Side-chain changes in a nanobody against a bacterial condensation domain-containing protein

The target is a bacterial condensation domain-containing protein: MVLRSVSPSADIGSLRMWHVTLTVSGESQPIDHVRQALERLSHAHPFLLEARYGNDRAELRYWEEAEGMDAAVAIASAMWGTNERSSRLPGWDVVGLQVLDRQTYLLHEPLRVLPPEGRIAPF

The starting binder is a 117-residue nanobody: QLQLVESGGGLVQAGGSLRLSCTASGSTSTMGWFRQGPGKEREFVASIVVLVDETYYVDSVKGRFTISRDNAKNTLYLQMNSLKSEDTAVYYCAAKEIRSIWGEAHWGKGTRVTVSS

Folding the sequences together gives this model.
Amino acid sequence: MVLRSVSPSADIGSLRMWHVTLTVSGESQPIDHVRQALERLSHAHPFLLEARYGNDRAELRYWEEAEGMDAAVAIASAMWGTNERSSRLPGWDVVGLQVLDRQTYLLHEPLRVLPPEGRIAPF
Amino acid sequence: QLQLVESGGGLVQAGGSLRLSCTASGSTSTMGWFRQGPGKEREFVASIVVLVDETYYVDSVKGRFTISRDNAKNTLYLQMNSLKSEDTAVYYCAAKEIRSIWGEAHWGKGTRVTVSS
């Protein structure tokens, strides 16, 4: 039983939304230094949904617009290494990556409230 | 270069309403409003992902503020209702160009909102 008509062909040749969780980690640093680095990152990229951090790792969440999952993964995998980000947390690298389409994300995260006050906070 | 021009700020009594506007000079993929209150860091208020009209709000403004966009005019709006003194801030429009969150964001010069009791 189908309760809706066939969707328009909007998915063909158009951007889709991908929820990205990017985890980076490296040598331990003072917590205030990590916080300041993530605050600067958030200012330069103000549409990050959330960043959580500790002395040696951070978790970044955001929506990426891409035509397919492969493109979303490629962008996320490559972008941490830019001079701005790597120079503030030297030696930190991507250690985890989750990419979900919007529908799948909503099935897995029904209780998460977005975006909370204090979008940048410790774990 | 992408340019963003805000307008609509002003002085309003608590409980009142204001509508902010931000016109972009070129194509954008995500736009949003941020604010910086006296002695505070700039904070996220609301955003909209262009073309799918998905909106996000900080909890403190949910139910009171509405973000919207006129795609034909390339203009972002923030309807602010039930204003409180803690909403006093300079409000900034921000946008990114198409495709990636990792591109540099563009910022307007801001528009001041003062909510008096």
């Amino acid at each position: 039983m189908v309760l809706r008509s066939v969707s328009p062909s909007a998915d063909i040749g158009s951007l889709r939304m991908w929820h990205v969780t990017l985890t980076v980690s490296g040598e331990s640093q003072p917590i205030d230094h990590v916080r300041q680095a993530l605050e600067r990152l958030s200012h330069a990229h103000p549409f990050l949904l959330e960043a959580r951090y500790g002395n040696d790792r951070a978790e970044l969440r955001y929506w990426e617009e891409a035509e397919g999952m492969d493109a979303a993964v490629a962008i996320a995998s490559a972008m941490w290494g830019t001079n701005e980000r790597s120079s503030r947390l030297p030696g930190w690298d991507v250690v985890g990556l989750q990419v979900l389409d919007r529908q799948t994300y909503l099935l897995h995260e029904p209780l998460r409230v977005l975006p909370p006050e204090g979008r940048i906070a410790p774990f | 270069q992408l340019q963003l021009v805000e307008s609509g700020g002003g002085l309003v009594q608590a409980g009142g309403s204001l509508r902010l506007s931000c016109t972009a000079s070129g194509s954008t993929s995500t736009m949003g409003w941020f604010r910086q209150g006296p002695g505070k860091e700039r904070e996220f208020v609301a955003s909209i992902v262009v073309l799918v009209d998905e909106t996000y709000y900080v909890d403190s403004v949910k139910g009171r503020f509405t973000i919207s966009r006129d795609n034909a005019k390339n203009t972002l709006y923030l309807q602010m209702n039930s204003l409180k003194s803690e909403d006093t801030a300079v409000y900034y429009c921000a946008a990114k160009e198409i495709r990636s969150i990792w591109g540099e964001a563009h910022w307007g010069k801001g528009t001041r909102v003062t909510v008096s009791s």

At the site, target Pro46 and Phe47 form a nonpolar patch that meets binder Phe34, Ala94, Ala105, Trp107 and their neighbors. The binder's CDR2 region reaches target Trp63 and Arg102, while CDR3 lies against target His45, Tyr62 and Met79. Numbering is sequential along each chain, not by an antibody scheme, and residues are the binder's unless marked as the target's. All structures and binding outcomes here are computed predictions, and none comes from an experiment.

Ala105→Val is favored by the calculation and becomes the incumbent. Near the end of CDR3, alanine touches only target Pro46, whereas valine also reaches target Phe47, probably filling out the nonpolar contact. Elsewhere, Arg99 gains a salt bridge to target Glu67.

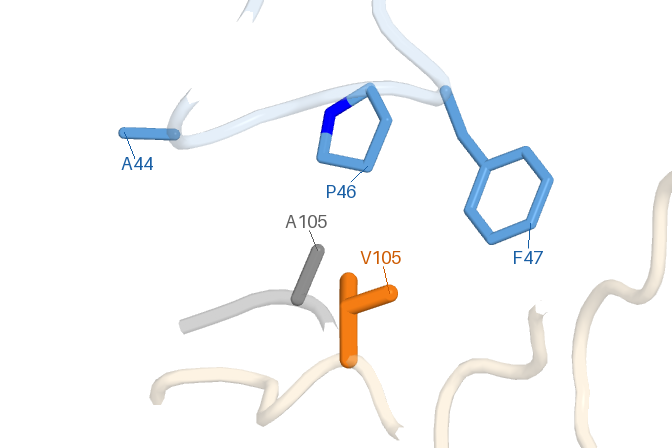
Ala105→Val beside target Pro46 and Phe47, with the old side chain gray, the new one orange and target residues blue. Dashes in these pictures mark polar contacts in a single prediction; the description keeps to bonds found in a majority of the models.

Val105→Leu has a large negative predicted effect. Leucine meets the same target residues, but the binder shifts and Lys96 loses its salt bridge to target Glu65. The longer side chain seems not to fit without displacing its surroundings, so valine stays.

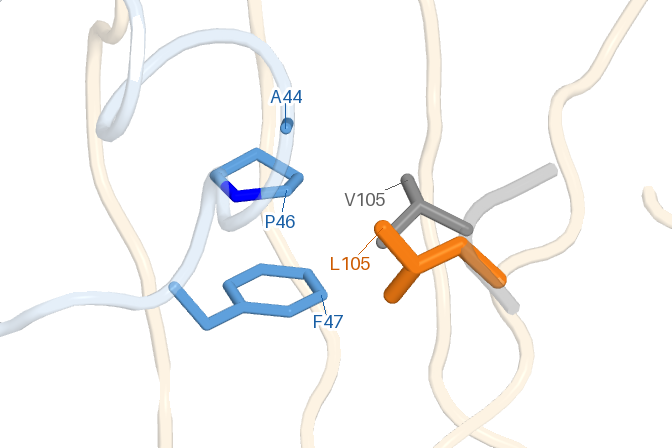
Val105→Leu beside target Ala44, Pro46 and Phe47.

Val49→Leu/Leu51→Gln, in CDR2, is strongly disfavored. Residue 49 moves from target Trp63 to Met17, and residue 51 keeps target Leu15 but leaves Met17. The binder shifts, breaking hydrogen bonds from Tyr56 to target Trp63 and from Val52 to target Arg102. Neither change can be blamed alone.

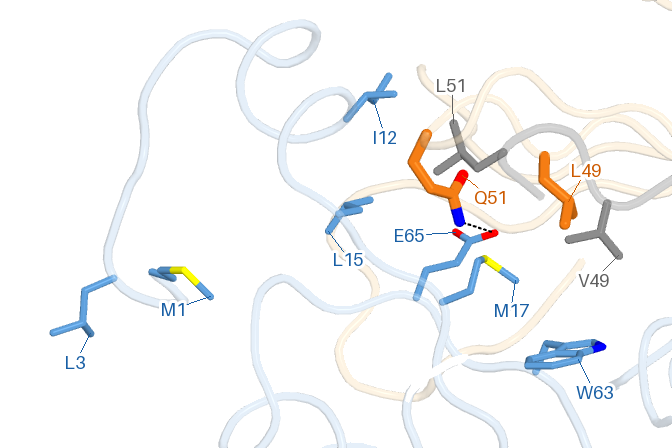
Val49→Leu/Leu51→Gln near target Leu15, Met17 and Trp63.

Met31→Phe/Gly32→Gln is heavily disfavored by the calculation. Both original residues, at the end of CDR1, only graze target Phe47. The variant cannot be placed reliably on the target, so crowding by the larger pair is only a guess.

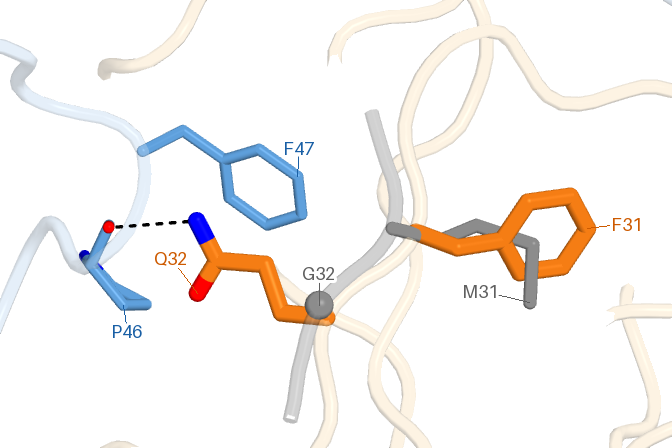
Met31→Phe/Gly32→Gln with target Pro46 and Phe47.

For Gly32→Gln alone, the predicted effect is strongly negative. Glutamine rests on target Phe47 and hydrogen-bonds to the backbone of target Pro46, but the binder moves, and Phe34 and Ser47 lose that phenyl ring. Glycine probably serves by leaving room for it.

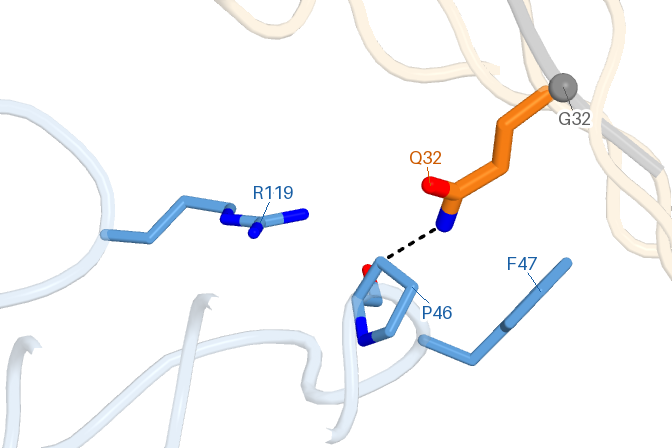
Gly32→Gln near target Pro46, Phe47 and Arg119.

The calculation strongly disfavors Leu51→Glu/Val52→Asp. Aspartate forms a salt bridge with target Arg102 but gives up valine's contacts with target Met17 and Trp63, and glutamate loses target Leu15. The binder shifts, and the salt bridges of Lys96 and Arg99 disappear. A new charge pair apparently cannot replace the nonpolar packing here.

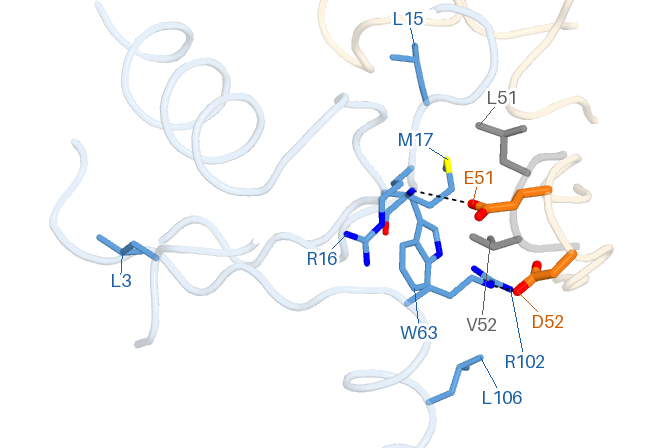
Leu51→Glu/Val52→Asp among target Leu15, Met17, Trp63 and Arg102.

Leu51→Val/Val105→Trp has a large negative predicted effect. The old residues touch target Leu15 and Met17, and target Pro46 and Phe47, respectively, while the variant has no dependable placement. An oversized residue 105 would agree with the leucine result there, but the two changes are not separated.

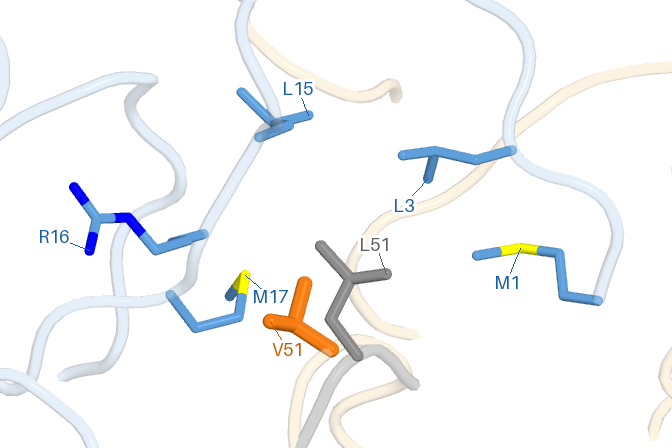
Leu51→Val, laid onto the earlier design's pose, near target Leu15 and Met17.

Arg99→Ala/Ser100→Gly, in CDR3, is favored, and both changes join the incumbent. Arginine's contacts with target Val6, Leu15 and Glu67 give way to alanine's contact with target Met17 and a backbone hydrogen bond to target Glu65. Like serine, glycine only brushes the target. The binder resettles, and Ile101 gains a backbone hydrogen bond to target His45. The smaller pair may let the loop's main chain approach more closely.

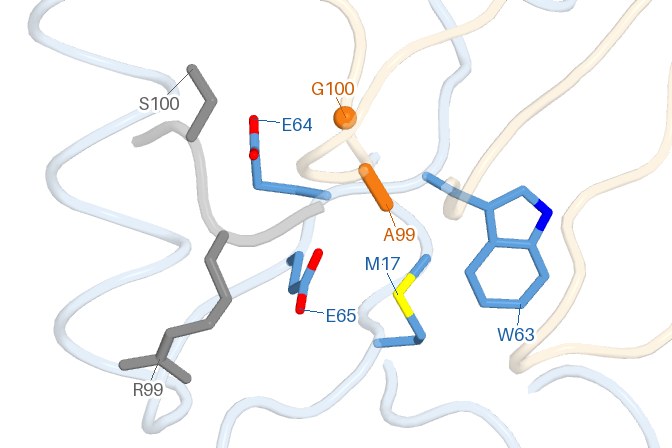
Arg99→Ala/Ser100→Gly near target Met17, Trp63, Glu64 and Glu65, with the old binder laid onto the new pose.

Gly100→Ser/Trp102→Thr is about neutral in the calculation and is not kept. Serine skims target Glu65, and threonine retains none of tryptophan's packing against target His45, Tyr62, Ile75 and Met79. The contacts do not explain why this costs so little, though Val105 regains target Phe47.

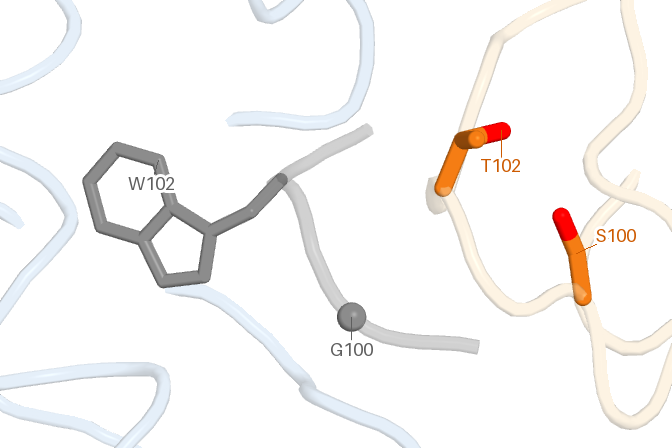
Gly100→Ser/Trp102→Thr, with the old binder laid onto the new pose.

The predicted effect of Val50→Ile/Trp102→Asn is positive, making this variant the incumbent. Residue 50 has no lasting target contact before or after, and asparagine only grazes target Ile75. Ile101, however, gains target Met79 and a backbone hydrogen bond to target Glu64 while leaving target Phe47. Removing the indole may let its neighbor settle, although Ile50 could also contribute from within the binder.

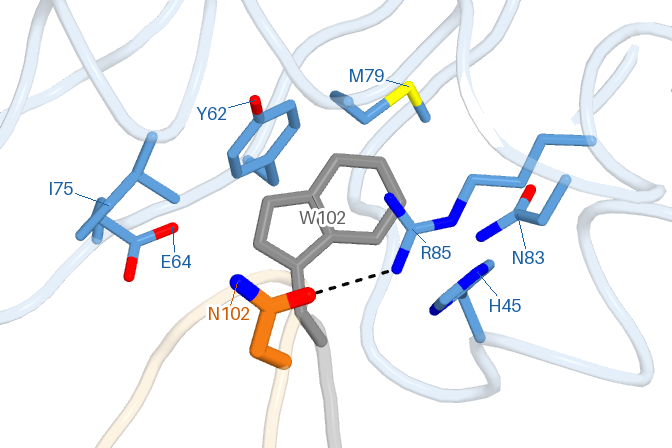
Trp102→Asn near target His45, Tyr62, Ile75 and Met79.

Val52→Ile leaves the prediction essentially unchanged, and valine stays. Both side chains lie against target Met17, Trp63 and Arg102, so the extra carbon appears tolerated, although Leu51 loses its backbone hydrogen bond to target Arg102.

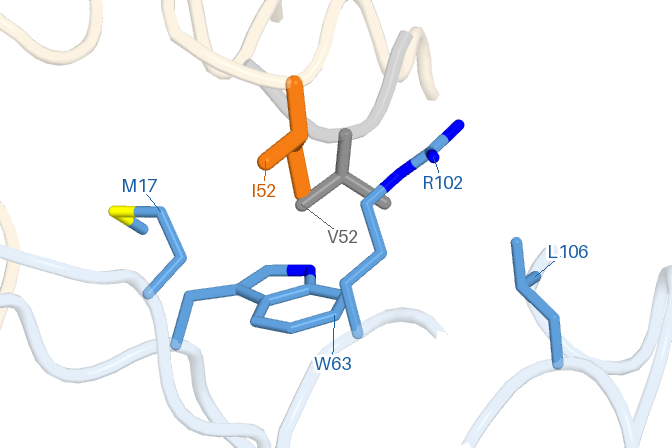
Val52→Ile among target Met17, Trp63, Arg102 and Leu106.

Gly32→Glu is strongly disfavored. Glutamate touches target Pro46, but Phe34 and Ser47 lose target Phe47, and Tyr56 loses its hydrogen bond to target Trp63. Neutral glutamine disrupts the same ring contacts, which suggests that bulk matters more than charge.

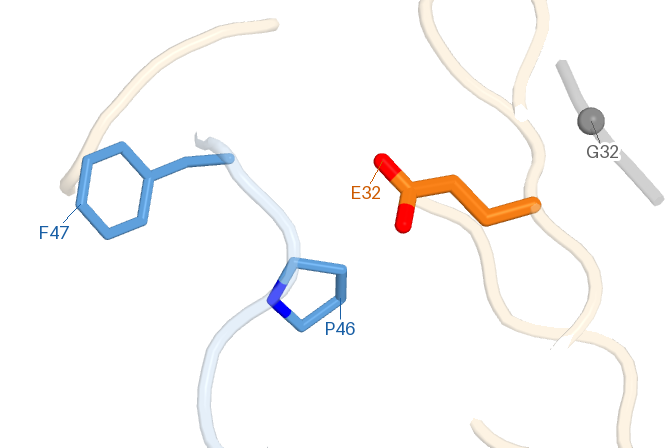
Gly32→Glu beside target Pro46 and Phe47.

Ala94→Phe/Ala95→Trp, at the base of CDR3, has a negative predicted effect. Residue 94 trades target Phe47 for Pro46, and tryptophan finds no stable partner. The shifted binder gains contacts with target Arg40 and His43, but Thr30, Phe34 and Ser47 all leave target Phe47, probably the greater loss.

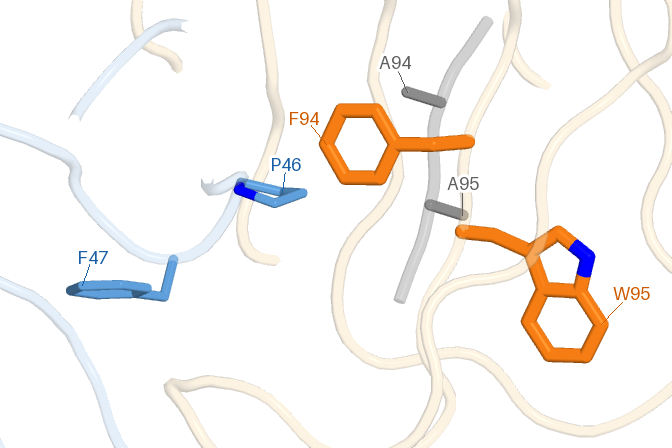
Ala94→Phe/Ala95→Trp beside target Pro46 and Phe47.

The calculation disfavors Tyr56→Phe/Glu97→Ser. Phenylalanine still meets target Leu49 but lacks the hydroxyl that bonds to target Trp63, which pairs with Glu54 instead. Residue 97 loses a faint contact with target Glu65, and Ser29 loses its hydrogen bond to that glutamate. Either change could be responsible.

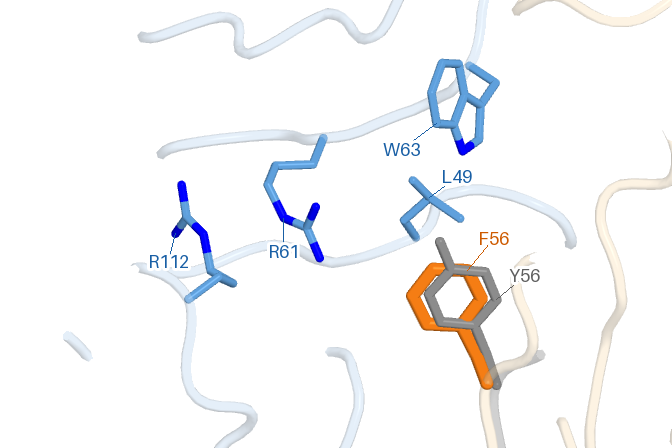
Tyr56→Phe near target Leu49 and Trp63.

For Val52→Ile/Ala99→Tyr, the predicted effect is strongly negative. Ile52 keeps valine's contacts and is neutral alone, which points to Tyr99. Tyrosine holds no steady contact, alanine's backbone hydrogen bonds to target Glu65 vanish, and in the shifted pose Gly100 no longer pairs with target Trp63. The ring probably keeps the loop from lying along the target strand.

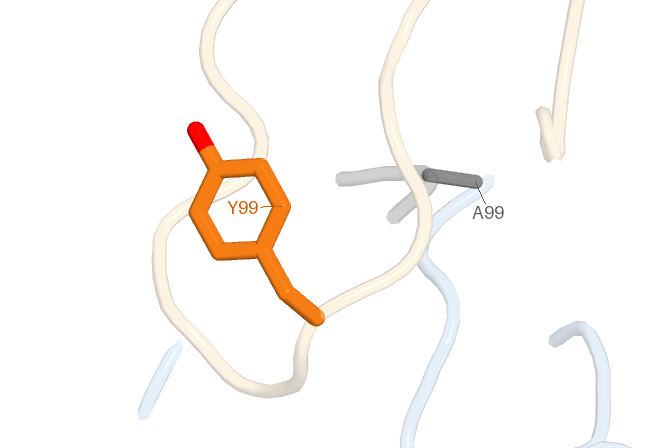
Ala99→Tyr, with the old binder laid onto the new pose.

Ser29→Leu, in CDR1, is disfavored by the calculation. Serine hydrogen-bonds to target Glu65, which leucine can only brush, and Ala99 loses its main-chain pairing with the same residue. A small hydroxyl donor seems better suited to this carboxylate.

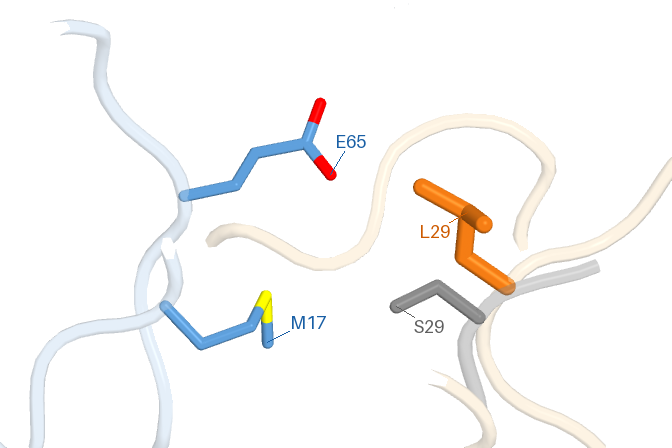
Ser29→Leu near target Met17 and Glu65.

Val52→Tyr/Ile101→Val is heavily disfavored. In the incumbent, Val52 sits among target Met17, Trp63 and Arg102, and Ile101 among target His45, Tyr62 and Met79. No trustworthy pose emerges for the variant, so overfilling the first site and underfilling the second both remain possible.

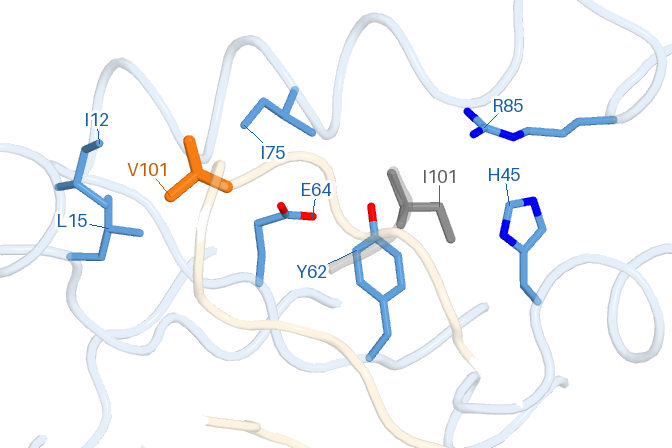
Ile101→Val, laid onto the earlier design's pose, near target His45, Tyr62 and Glu64.

Leu51→Gln/Glu54→Leu makes no clear predicted difference, and the incumbent stands. Glutamine keeps target Met17 and swaps a backbone hydrogen bond to target Arg102 for a hydrogen bond to target Glu65. Leu54 nestles against target Trp63, Leu106 and Val113, in a region glutamate only skims. Asp59 comes close to target Glu117, and repulsion between them may offset any gain.

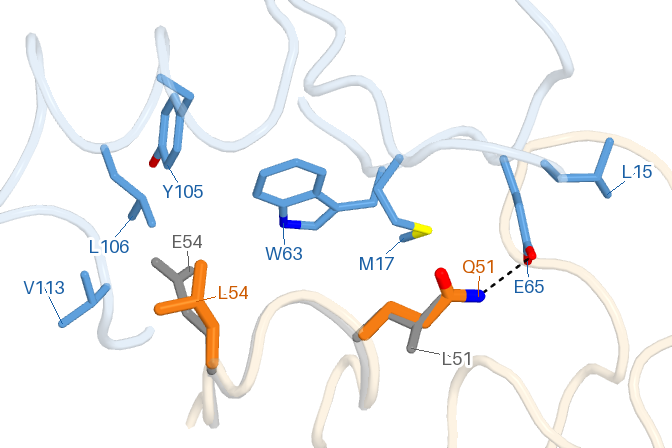
Leu51→Gln/Glu54→Leu near target Met17, Trp63, Glu65, Leu106 and Val113.

The best design overall carries Val50→Ile/Arg99→Ala/Ser100→Gly/Trp102→Asn/Ala105→Val. The calculation favors it over the start by a wide margin and is confident of its interface.

Its sequence is: QLQLVESGGGLVQAGGSLRLSCTASGSTSTMGWFRQGPGKEREFVASIVILVDETYYVDSVKGRFTISRDNAKNTLYLQMNSLKSEDTAVYYCAAKEIAGINGEVHWGKGTRVTVSS

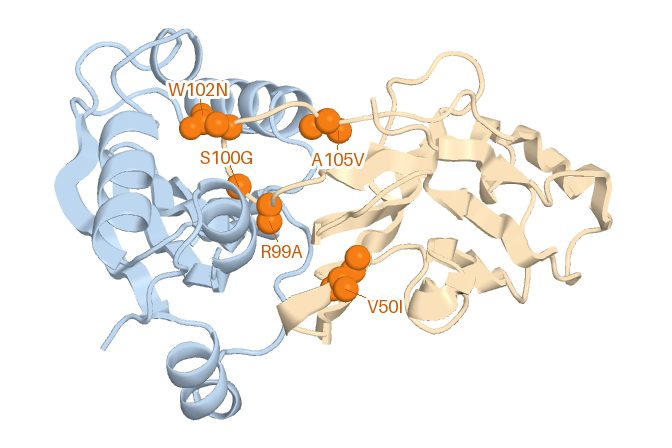
The final complex, with the target pale blue, the binder pale orange and side chains that differ from the start as orange spheres.

Against this target, the predictions favor a close-fitting cradle for target Pro46 and Phe47, built from Thr30, Phe34, Ser47, Ala94, Lys96, Val105 and Trp107. Glycine at 32 is preferred to glutamine or glutamate, and valine at 105 to alanine or leucine. They also favor a CDR3 that bonds through its backbone to the target strand from Trp63 to Glu65, with small residues at 99 and 100 and Ile101 against target His45, Tyr62 and Met79. Position 102 needs no large aromatic.

Around target Met17 and Trp63, the favored arrangement has Val49, valine or isoleucine at 52, and Tyr56 with its hydroxyl, while Ser29 supplies a hydrogen bond to target Glu65. The calculation argues against added bulk around target Phe47, tyrosine at 99 and an acidic pair at 51 and 52. A new hydrogen bond or salt bridge is not predicted to pay when it displaces the packing on target Phe47 or Trp63.